# Nanobody swaps on the sheet of a Zoogloea DUF2242 protein

The surface covered by this nanobody was mostly beta strand, a patch of hydrophobic side chains bordered by charged residues and loops. It belonged to a DUF2242 domain-containing protein from Zoogloea. All structures and binding outcomes here were computed, not measured.

Target sequence: MRHRFTLFLLSLALAACSSLSSKPKDESYKLENFTPDSPYEQSFEVGPAAACEAGRRALLSQGYLIDESKVDAVRARKYFQPDRSTQVQLTFSLFCLAEGDGAAVYANVRQVREELKAGSASTGLSVTGIGSLSLPFGGNNESLVKVGEETVTDAEFYGRFFALMQTFIR

Starting nanobody: EVQLVESGGGLVQPGGSLRLSCTASGMIYSILTMGWYRQAPGNQRELAATISSGGRTHYADSVKGRFTISRDKNTVYLQMNSLKPEDTAVYYCHLTKISDSFSLADYWGQGTQVTVSS

The predicted pose of the binder on its target:
Amino acid sequence: MRHRFTLFLLSLALAACSSLSSKPKDESYKLENFTPDSPYEQSFEVGPAAACEAGRRALLSQGYLIDESKVDAVRARKYFQPDRSTQVQLTFSLFCLAEGDGAAVYANVRQVREELKAGSASTGLSVTGIGSLSLPFGGNNESLVKVGEETVTDAEFYGRFFALMQTFIR
Amino acid sequence: EVQLVESGGGLVQPGGSLRLSCTASGMIYSILTMGWYRQAPGNQRELAATISSGGRTHYADSVKGRFTISRDKNTVYLQMNSLKPEDTAVYYCHLTKISDSFSLADYWGQGTQVTVSS
């Protein structure tokens, strides 16, 4: 009974801290530079269906789970555990469209960070709505709490992915 | 939900120039590419030029070096120089955007007539 009261107070505090660590509400547009060189797109010398198939295979080769796959679009996710109390999810969204005799592939990657907090799995902290998750830390007294979400903007990250895609075209 | 309005077509002598413009309005978020297609009577619609959101351009061989595509926000332009009678066609503005259903959606304008004759 005392642990449940502590969990509620701790959960409220964690939610407040998560909100406080997020980007400034009214200043986020100042972080956007709008440059003509885009790391989020790459041309390929195959048609759009073949480009998205290469993207699909590239993601599968790296252990991603395909969430949605269409001729011209792919969404996939992968979970990472950088330490015992943290889970990170990357979600790739790819769009493949005709460009000349080949294709352009547009990529967007979203990162969600979750931290394992002491408390109760009974609080309904199943933030994914998937039902039970296999928690890497194993306790019924612990649950994952979302603490951050952001777009991956690292140009080298996207460059490495597109280079991997190229290997599945030839 | 997306509307494309073309302008700038007309009659011009061989060797002349025209500048087409097309403005997208409505739900114009997530536009990936804009471009121009053309269709002469009795022919299939063919690509003339495209421009990506990152500024990468692509041209049909038949117009390369004579046509220049450019984009300013949600408006796309086609500068057509050294026009030939073979360029006579209806020119259609086109865009591709990400749809709400996690797919690509294509939108077309009504077309603007370009006629090259003496």

Numbering runs sequentially along each chain, without an antibody scheme. Each mutant was built on the best design so far and compared with it.

## CDR3 and CDR1 around the target's Phe95 and Leu97

The first mutant had proline in place of Leu104, a CDR3 residue resting on the target's Asp72, Phe95 and Leu97. The predicted verdict was severe impairment, and no reliable pose emerged. Proline reaches less far than leucine and constrains the backbone, so it may have both uncovered the hydrophobic patch and bent the loop.

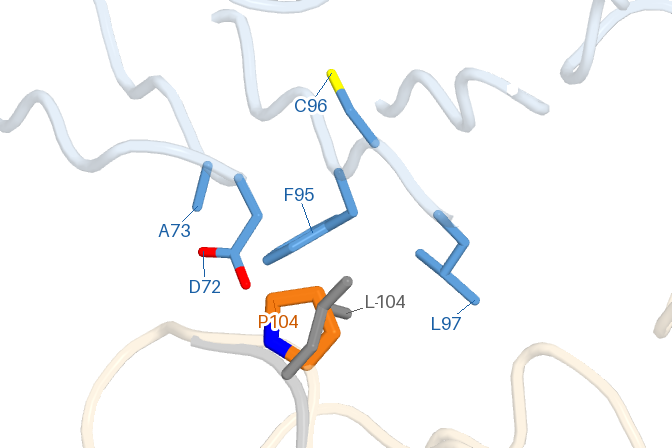
Proline in place of Leu104 near the target's Asp72, Phe95 and Leu97, with the old side chain gray, the new one orange and target residues blue. Throughout, dashed lines are the polar contacts of just the one model drawn; the text follows the consensus of the predictions, so the two can differ.

Next came tyrosine in place of Ile98 and glycine in place of Phe102, both in CDR3. Ile98 touched the target's Phe95, while Phe102 lay across its Glu68, Ala73, Val74, Arg75, Ser93 and Phe95 and made a backbone hydrogen bond to Lys70. This mutant was predicted to bind far less tightly and could not be placed with confidence. Losing such a well-connected ring was a plausible cause, but the tyrosine could also have been responsible.

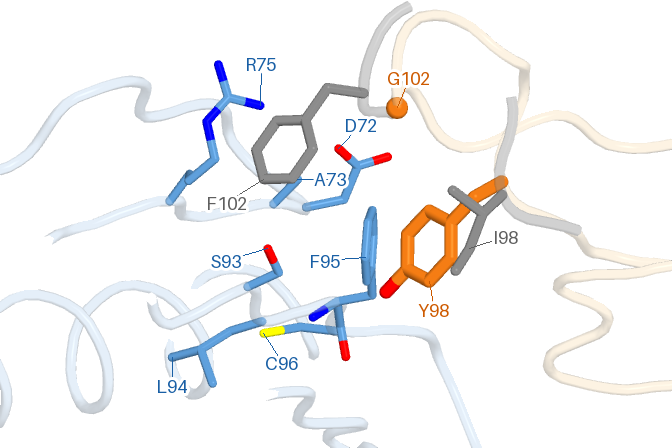
Glycine in place of Phe102 and tyrosine in place of Ile98, laid onto the earlier pose by the target's Arg75, Ser93 and Phe95.

In CDR1, phenylalanine went in place of Leu32, which contacted the target's Leu97 and Tyr106 and hydrogen-bonded to the latter through its backbone. The modelled interaction lost much of its strength, leaving no trustworthy pose. Both side chains are hydrophobic, which suggested a problem of size or shape.

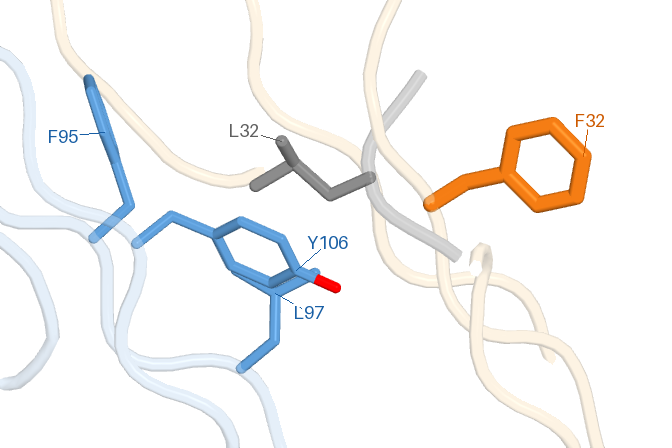
Phenylalanine in place of Leu32, with the target's Phe95, Leu97 and Tyr106.

Lysine in place of Leu104 again altered the residue on the target's Asp72, Phe95 and Leu97. It rendered the binder far less sticky in the prediction, with no dependable pose. Lysine could in principle pair with Asp72, but putting a charge against two hydrophobic side chains probably cost more than that could repay.

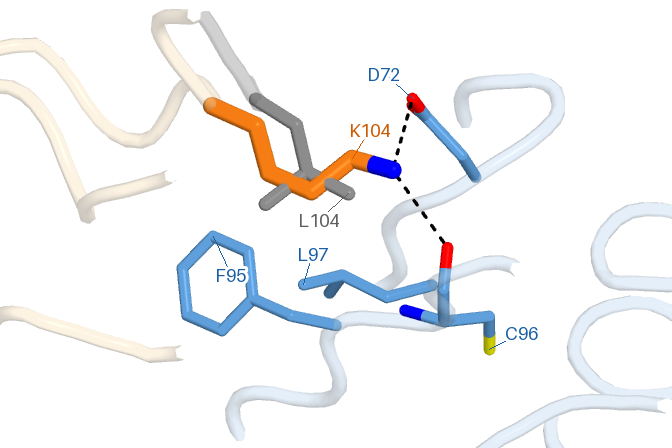
Lysine in place of Leu104, with the target's Asp72, Phe95 and Leu97.

Arginine was then tried in place of Thr33, a CDR1 residue touching the target's Leu97. The computed verdict was improvement, making this the best design so far. Arg33 kept that contact and added a hydrogen bond to the backbone of the target's Ala98. Its long stem apparently covered the leucine while its tip reached a partner that threonine had not.

Elsewhere, the binder's Leu32 gained contact with the target's Phe95 but lost its backbone hydrogen bond, and the binder's Ser52 met the target's Tyr106. In CDR2, Arg56 and His58 stopped packing against the target's Glu99 and Gly100, respectively.

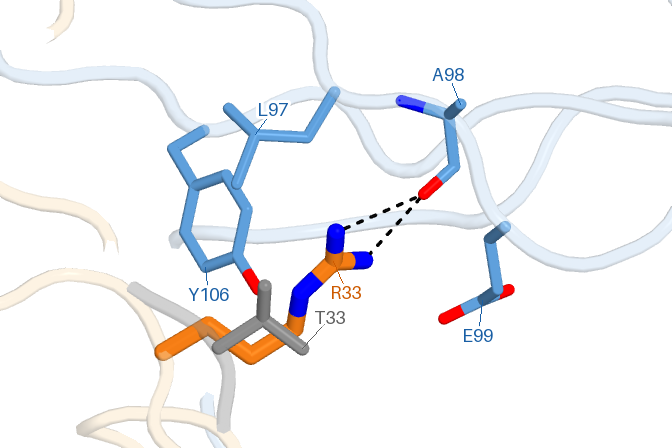
Arginine in place of Thr33, with the target's Leu97, Ala98 and Glu99.

With Arg33 carried forward, the next mutant had tyrosine in place of Leu32 and tryptophan in place of Phe102. Leu32 now touched the target's Phe95, Leu97 and Tyr106, and Phe102 retained its broad footprint around Arg75. Predicted binding was much weaker, with no convincing pose. Either enlargement might have crowded the interface, and the pair could not show which.

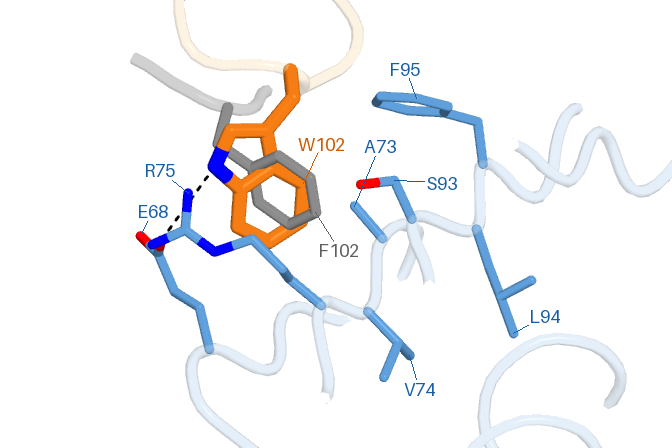
Tryptophan in place of Phe102, one of this mutant's swaps, with the target's Glu68, Arg75 and Phe95.

Histidine in place of Leu32 changed only the residue against the target's Phe95, Leu97 and Tyr106. The interaction was expected to weaken drastically, and the pose was again uncertain. Nonpolar and polar rings had now both fared badly here, suggesting that the site suited leucine's branched aliphatic shape.

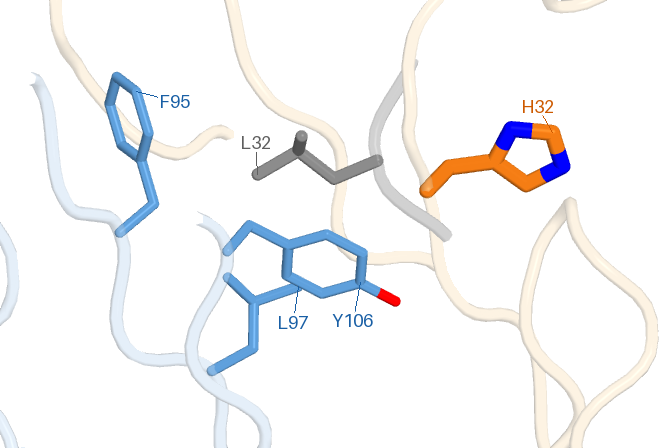
Histidine in place of Leu32, with the target's Phe95, Leu97 and Tyr106.

## The target's Glu99 edge and Lys70 rim

Tyrosine in place of His58 was combined with serine in place of the binder's Asp106. His58 touched the target's Glu99, whereas Asp106, in CDR3, had no consistent contact. Together they made the binder stickier in the model, and this became the best design so far.

Tyr58 lay against the target's Glu99 and Gly100, the binder's framework residue Leu47 also reached Glu99, and Ser106 stayed clear. The larger ring may have covered this edge better, though removing a negative charge could also have helped against an acidic surface. Neither swap was tested alone, and both were kept.

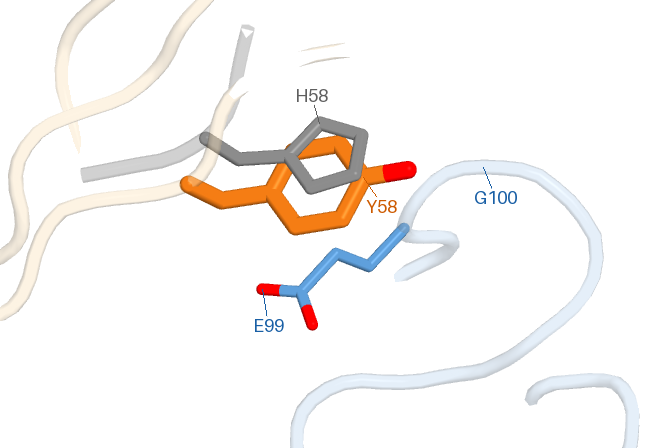
Tyrosine in place of His58, with the target's Glu99 and Gly100.

Two CDR3 swaps followed: valine in place of Thr96, which rested on the target's Leu97, and glutamate in place of Ser103, which only grazed its Lys70. The predicted verdict was essentially no change, so neither was adopted. Val96 kept the Leu97 contact, and Glu103 packed against Lys70 and formed a salt bridge with it. A bridge exposed to water often earns little, although opposing effects of the two swaps were also possible.

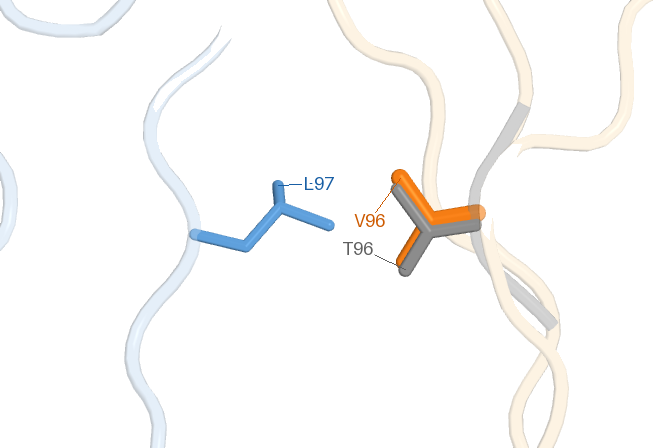
Valine in place of Thr96, with the target's Leu97.

Threonine in place of Tyr58 removed the ring from the target's Glu99 and Gly100. This mutant was computed to bind less tightly. Thr58 reached only Glu99. The binder also lost Leu47's contact with Glu99, Arg56's packing on Glu41 and Phe102's hydrogen bond to Lys70, while its Leu32 gained contact with Leu97. The large ring seemed to help seat the whole binder.

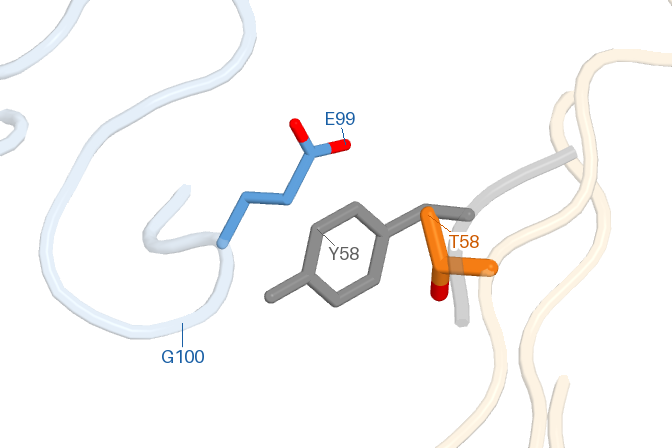
Threonine in place of Tyr58, with the target's Glu99 and Gly100.

## CDR3 against the target's Phe95

Phenylalanine went in place of Ile98, whose partner was the target's Phe95. The predicted interaction lost a great deal of strength. Phe98 still touched Phe95, but the binder's Leu32, Leu47 and Leu104 lost contact with the target's Phe95, Glu99 and Asp72, respectively. The extra bulk likely pushed its neighbors out of position.

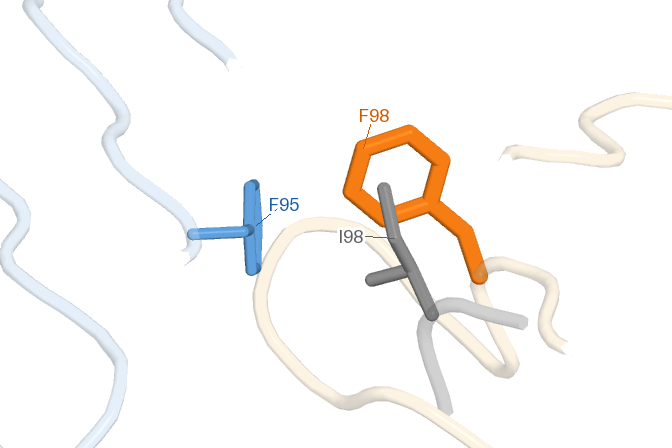
Phenylalanine in place of Ile98, with the target's Phe95.

Valine in place of Ile98 shortened that same side chain by one carbon. It left the binder about as sticky in the model, and isoleucine stayed. Val98 still met the target's Phe95, although the binder's Leu32 slipped off the target's Tyr106. The position evidently tolerated a little trimming much better than an aromatic ring.

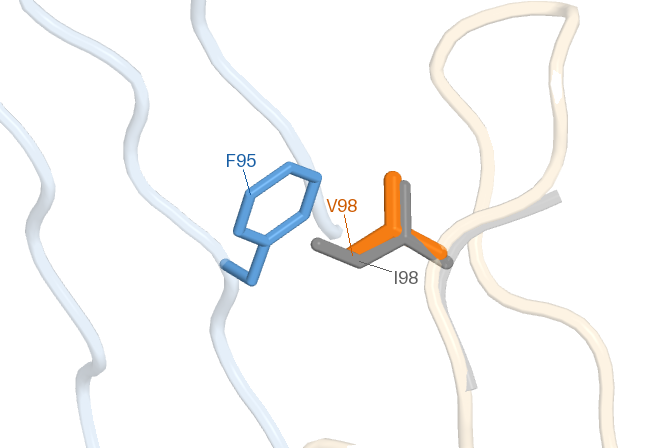
Valine in place of Ile98, with the target's Phe95.

## CDR1 beside the target's Leu97 and Ala98

One mutant paired valine in place of Arg33 with glutamine in place of Ser103. Arg33 covered the target's Leu97 and bonded to its Ala98 backbone, while Ser103 just brushed Lys70. The computed verdict was impairment. Gln103 settled against Lys70, but Val33 only skimmed the target's Leu97 and Tyr106. The missing hydrogen bond was a likely cause, though this pair alone could not establish it.

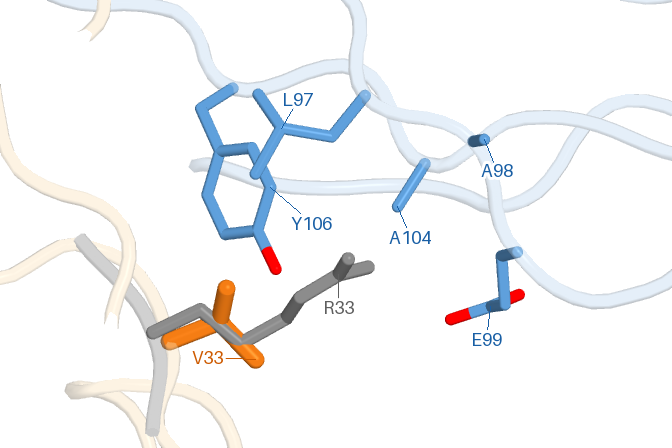
Valine in place of Arg33, from the double mutant, with the target's Leu97, Ala98 and Tyr106.

Valine in place of Arg33 was then tried alone, changing the same contacts with the target's Leu97 and Ala98. This mutant was also predicted to bind less tightly, so the valine sufficed for a loss. Val33 packed against Leu97, as did the binder's Leu32, but the Ala98 bond was absent. Hydrophobic contact apparently could not replace arginine's reach and polar tip.

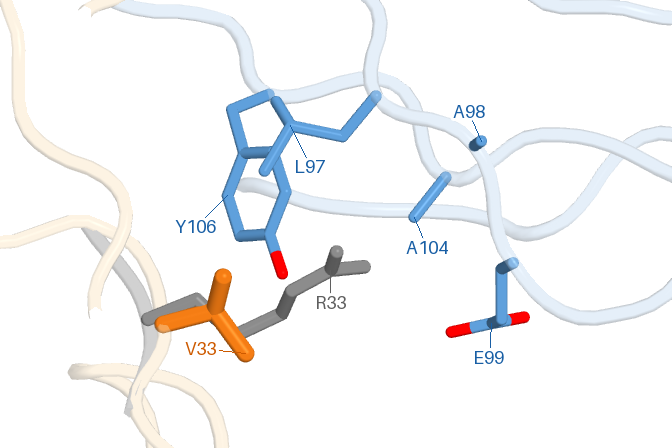
Valine in place of Arg33 as a single swap, with the target's Leu97 and Ala98.

Proline in place of Arg33 came with threonine in place of Ser99, a CDR3 residue with no regular target contact. The modelled interaction weakened sharply, and no credible pose was found. Beyond giving up arginine's contacts with the target's Leu97 and Ala98, proline may have distorted CDR1, though the threonine could have contributed.

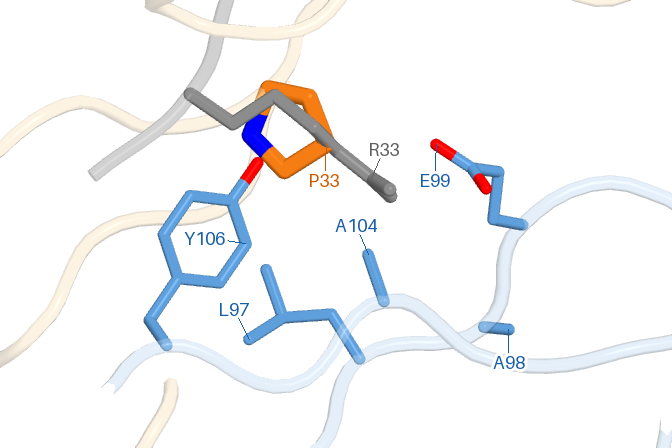
Proline in place of Arg33, with the target's Leu97, Ala98 and Glu99.

## Around the CDR2, CDR3 and CDR1 contacts

Tyrosine went in place of Gly54, a CDR2 residue in faint contact with the target's Thr35, Pro36, Ser38 and Glu41. Predicted stickiness was about the same, and the swap was not kept. Tyr54 lay against the target's Ser38 and Pro39. This loop had room for a ring, but the new contacts did not explain why it gained nothing.

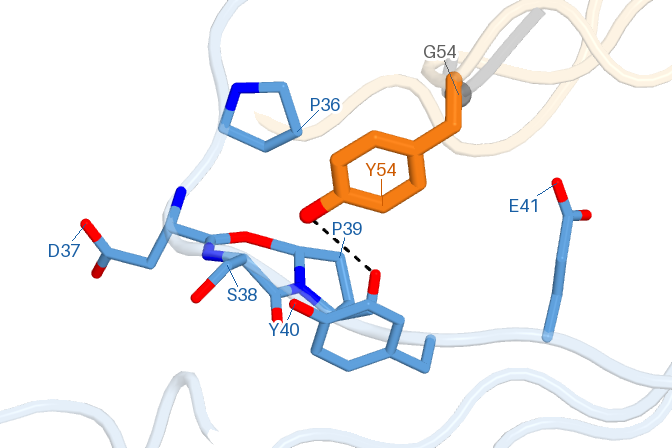
Tyrosine in place of Gly54 by the target's Ser38 and Pro39, with the old binder laid onto the new pose.

Leucine in place of Ser103 accompanied phenylalanine in place of Leu104. The serine had hardly touched the target's Lys70, while Leu104 sat on its Asp72, Phe95 and Leu97. The predicted verdict was heavy impairment, without a reliable pose. Given the proline and lysine results, a poor fit at binder position 104 seemed likely, but Leu103 was never tested separately.

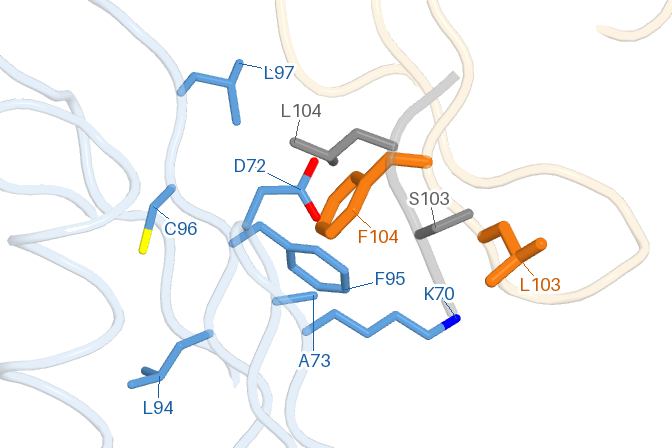
Phenylalanine in place of Leu104 and leucine in place of Ser103, laid onto the earlier pose by the target's Lys70, Asp72, Phe95 and Leu97.

Glutamate in place of Arg33 reversed the charge beside the target's Leu97 and Ala98. This mutant was expected to bind less tightly. Glu33 kept the Leu97 contact and hydrogen-bonded to the target's Tyr106, but lost the Ala98 bond and sat near the target's Glu99. That loss and the charge repulsion probably outweighed the new bond.

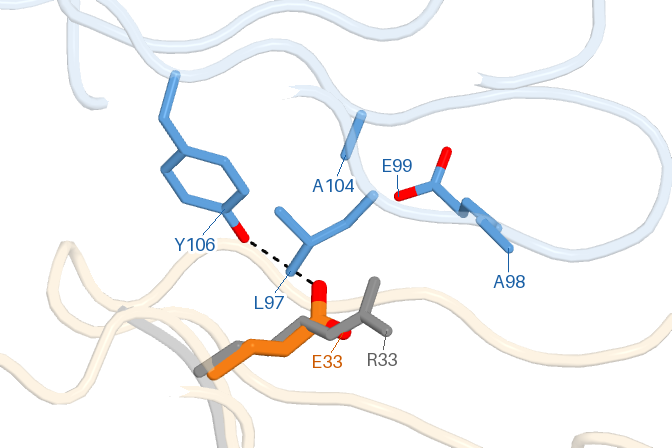
Glutamate in place of Arg33, with the target's Leu97, Glu99 and Tyr106.

## The complete interface

The overall best had arginine in place of Thr33, tyrosine in place of His58 and serine in place of Asp106. It was predicted to bind far better than the starting nanobody, with moderate confidence in the modelled interface.

Final nanobody: EVQLVESGGGLVQPGGSLRLSCTASGMIYSILRMGWYRQAPGNQRELAATISSGGRTYYADSVKGRFTISRDKNTVYLQMNSLKPEDTAVYYCHLTKISDSFSLASYWGQGTQVTVSS

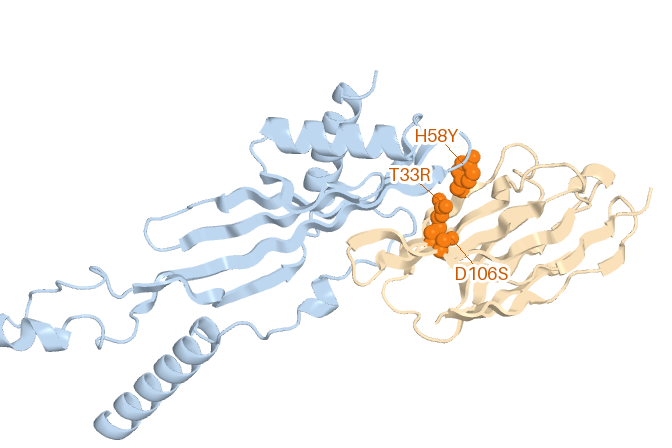
The whole final complex, with the target pale blue, the binder pale orange and side chains differing from the start as orange spheres.

The predictions favored aliphatic side chains over the target's Phe95, Leu97 and Tyr106: leucine at binder positions 32 and 104, and isoleucine or valine at 98. The binder's Phe102 had the broadest footprint and looked worth keeping, although it was never changed alone.

Toward the target's acidic residues, they favored Arg33 reaching the Ala98 backbone and a large ring at binder position 58 over Glu99 and Gly100. The binder's Arg56, never swapped, formed salt bridges with Glu41 and Glu99 and a hydrogen bond to Ser43. Extra contacts with the target's Lys70 or Ser38 loop brought no clear predicted gain. The swaps to avoid, by these predictions, were rings at binder positions 32 and 98, proline or lysine at 104, threonine at 58, and short or acidic side chains at 33.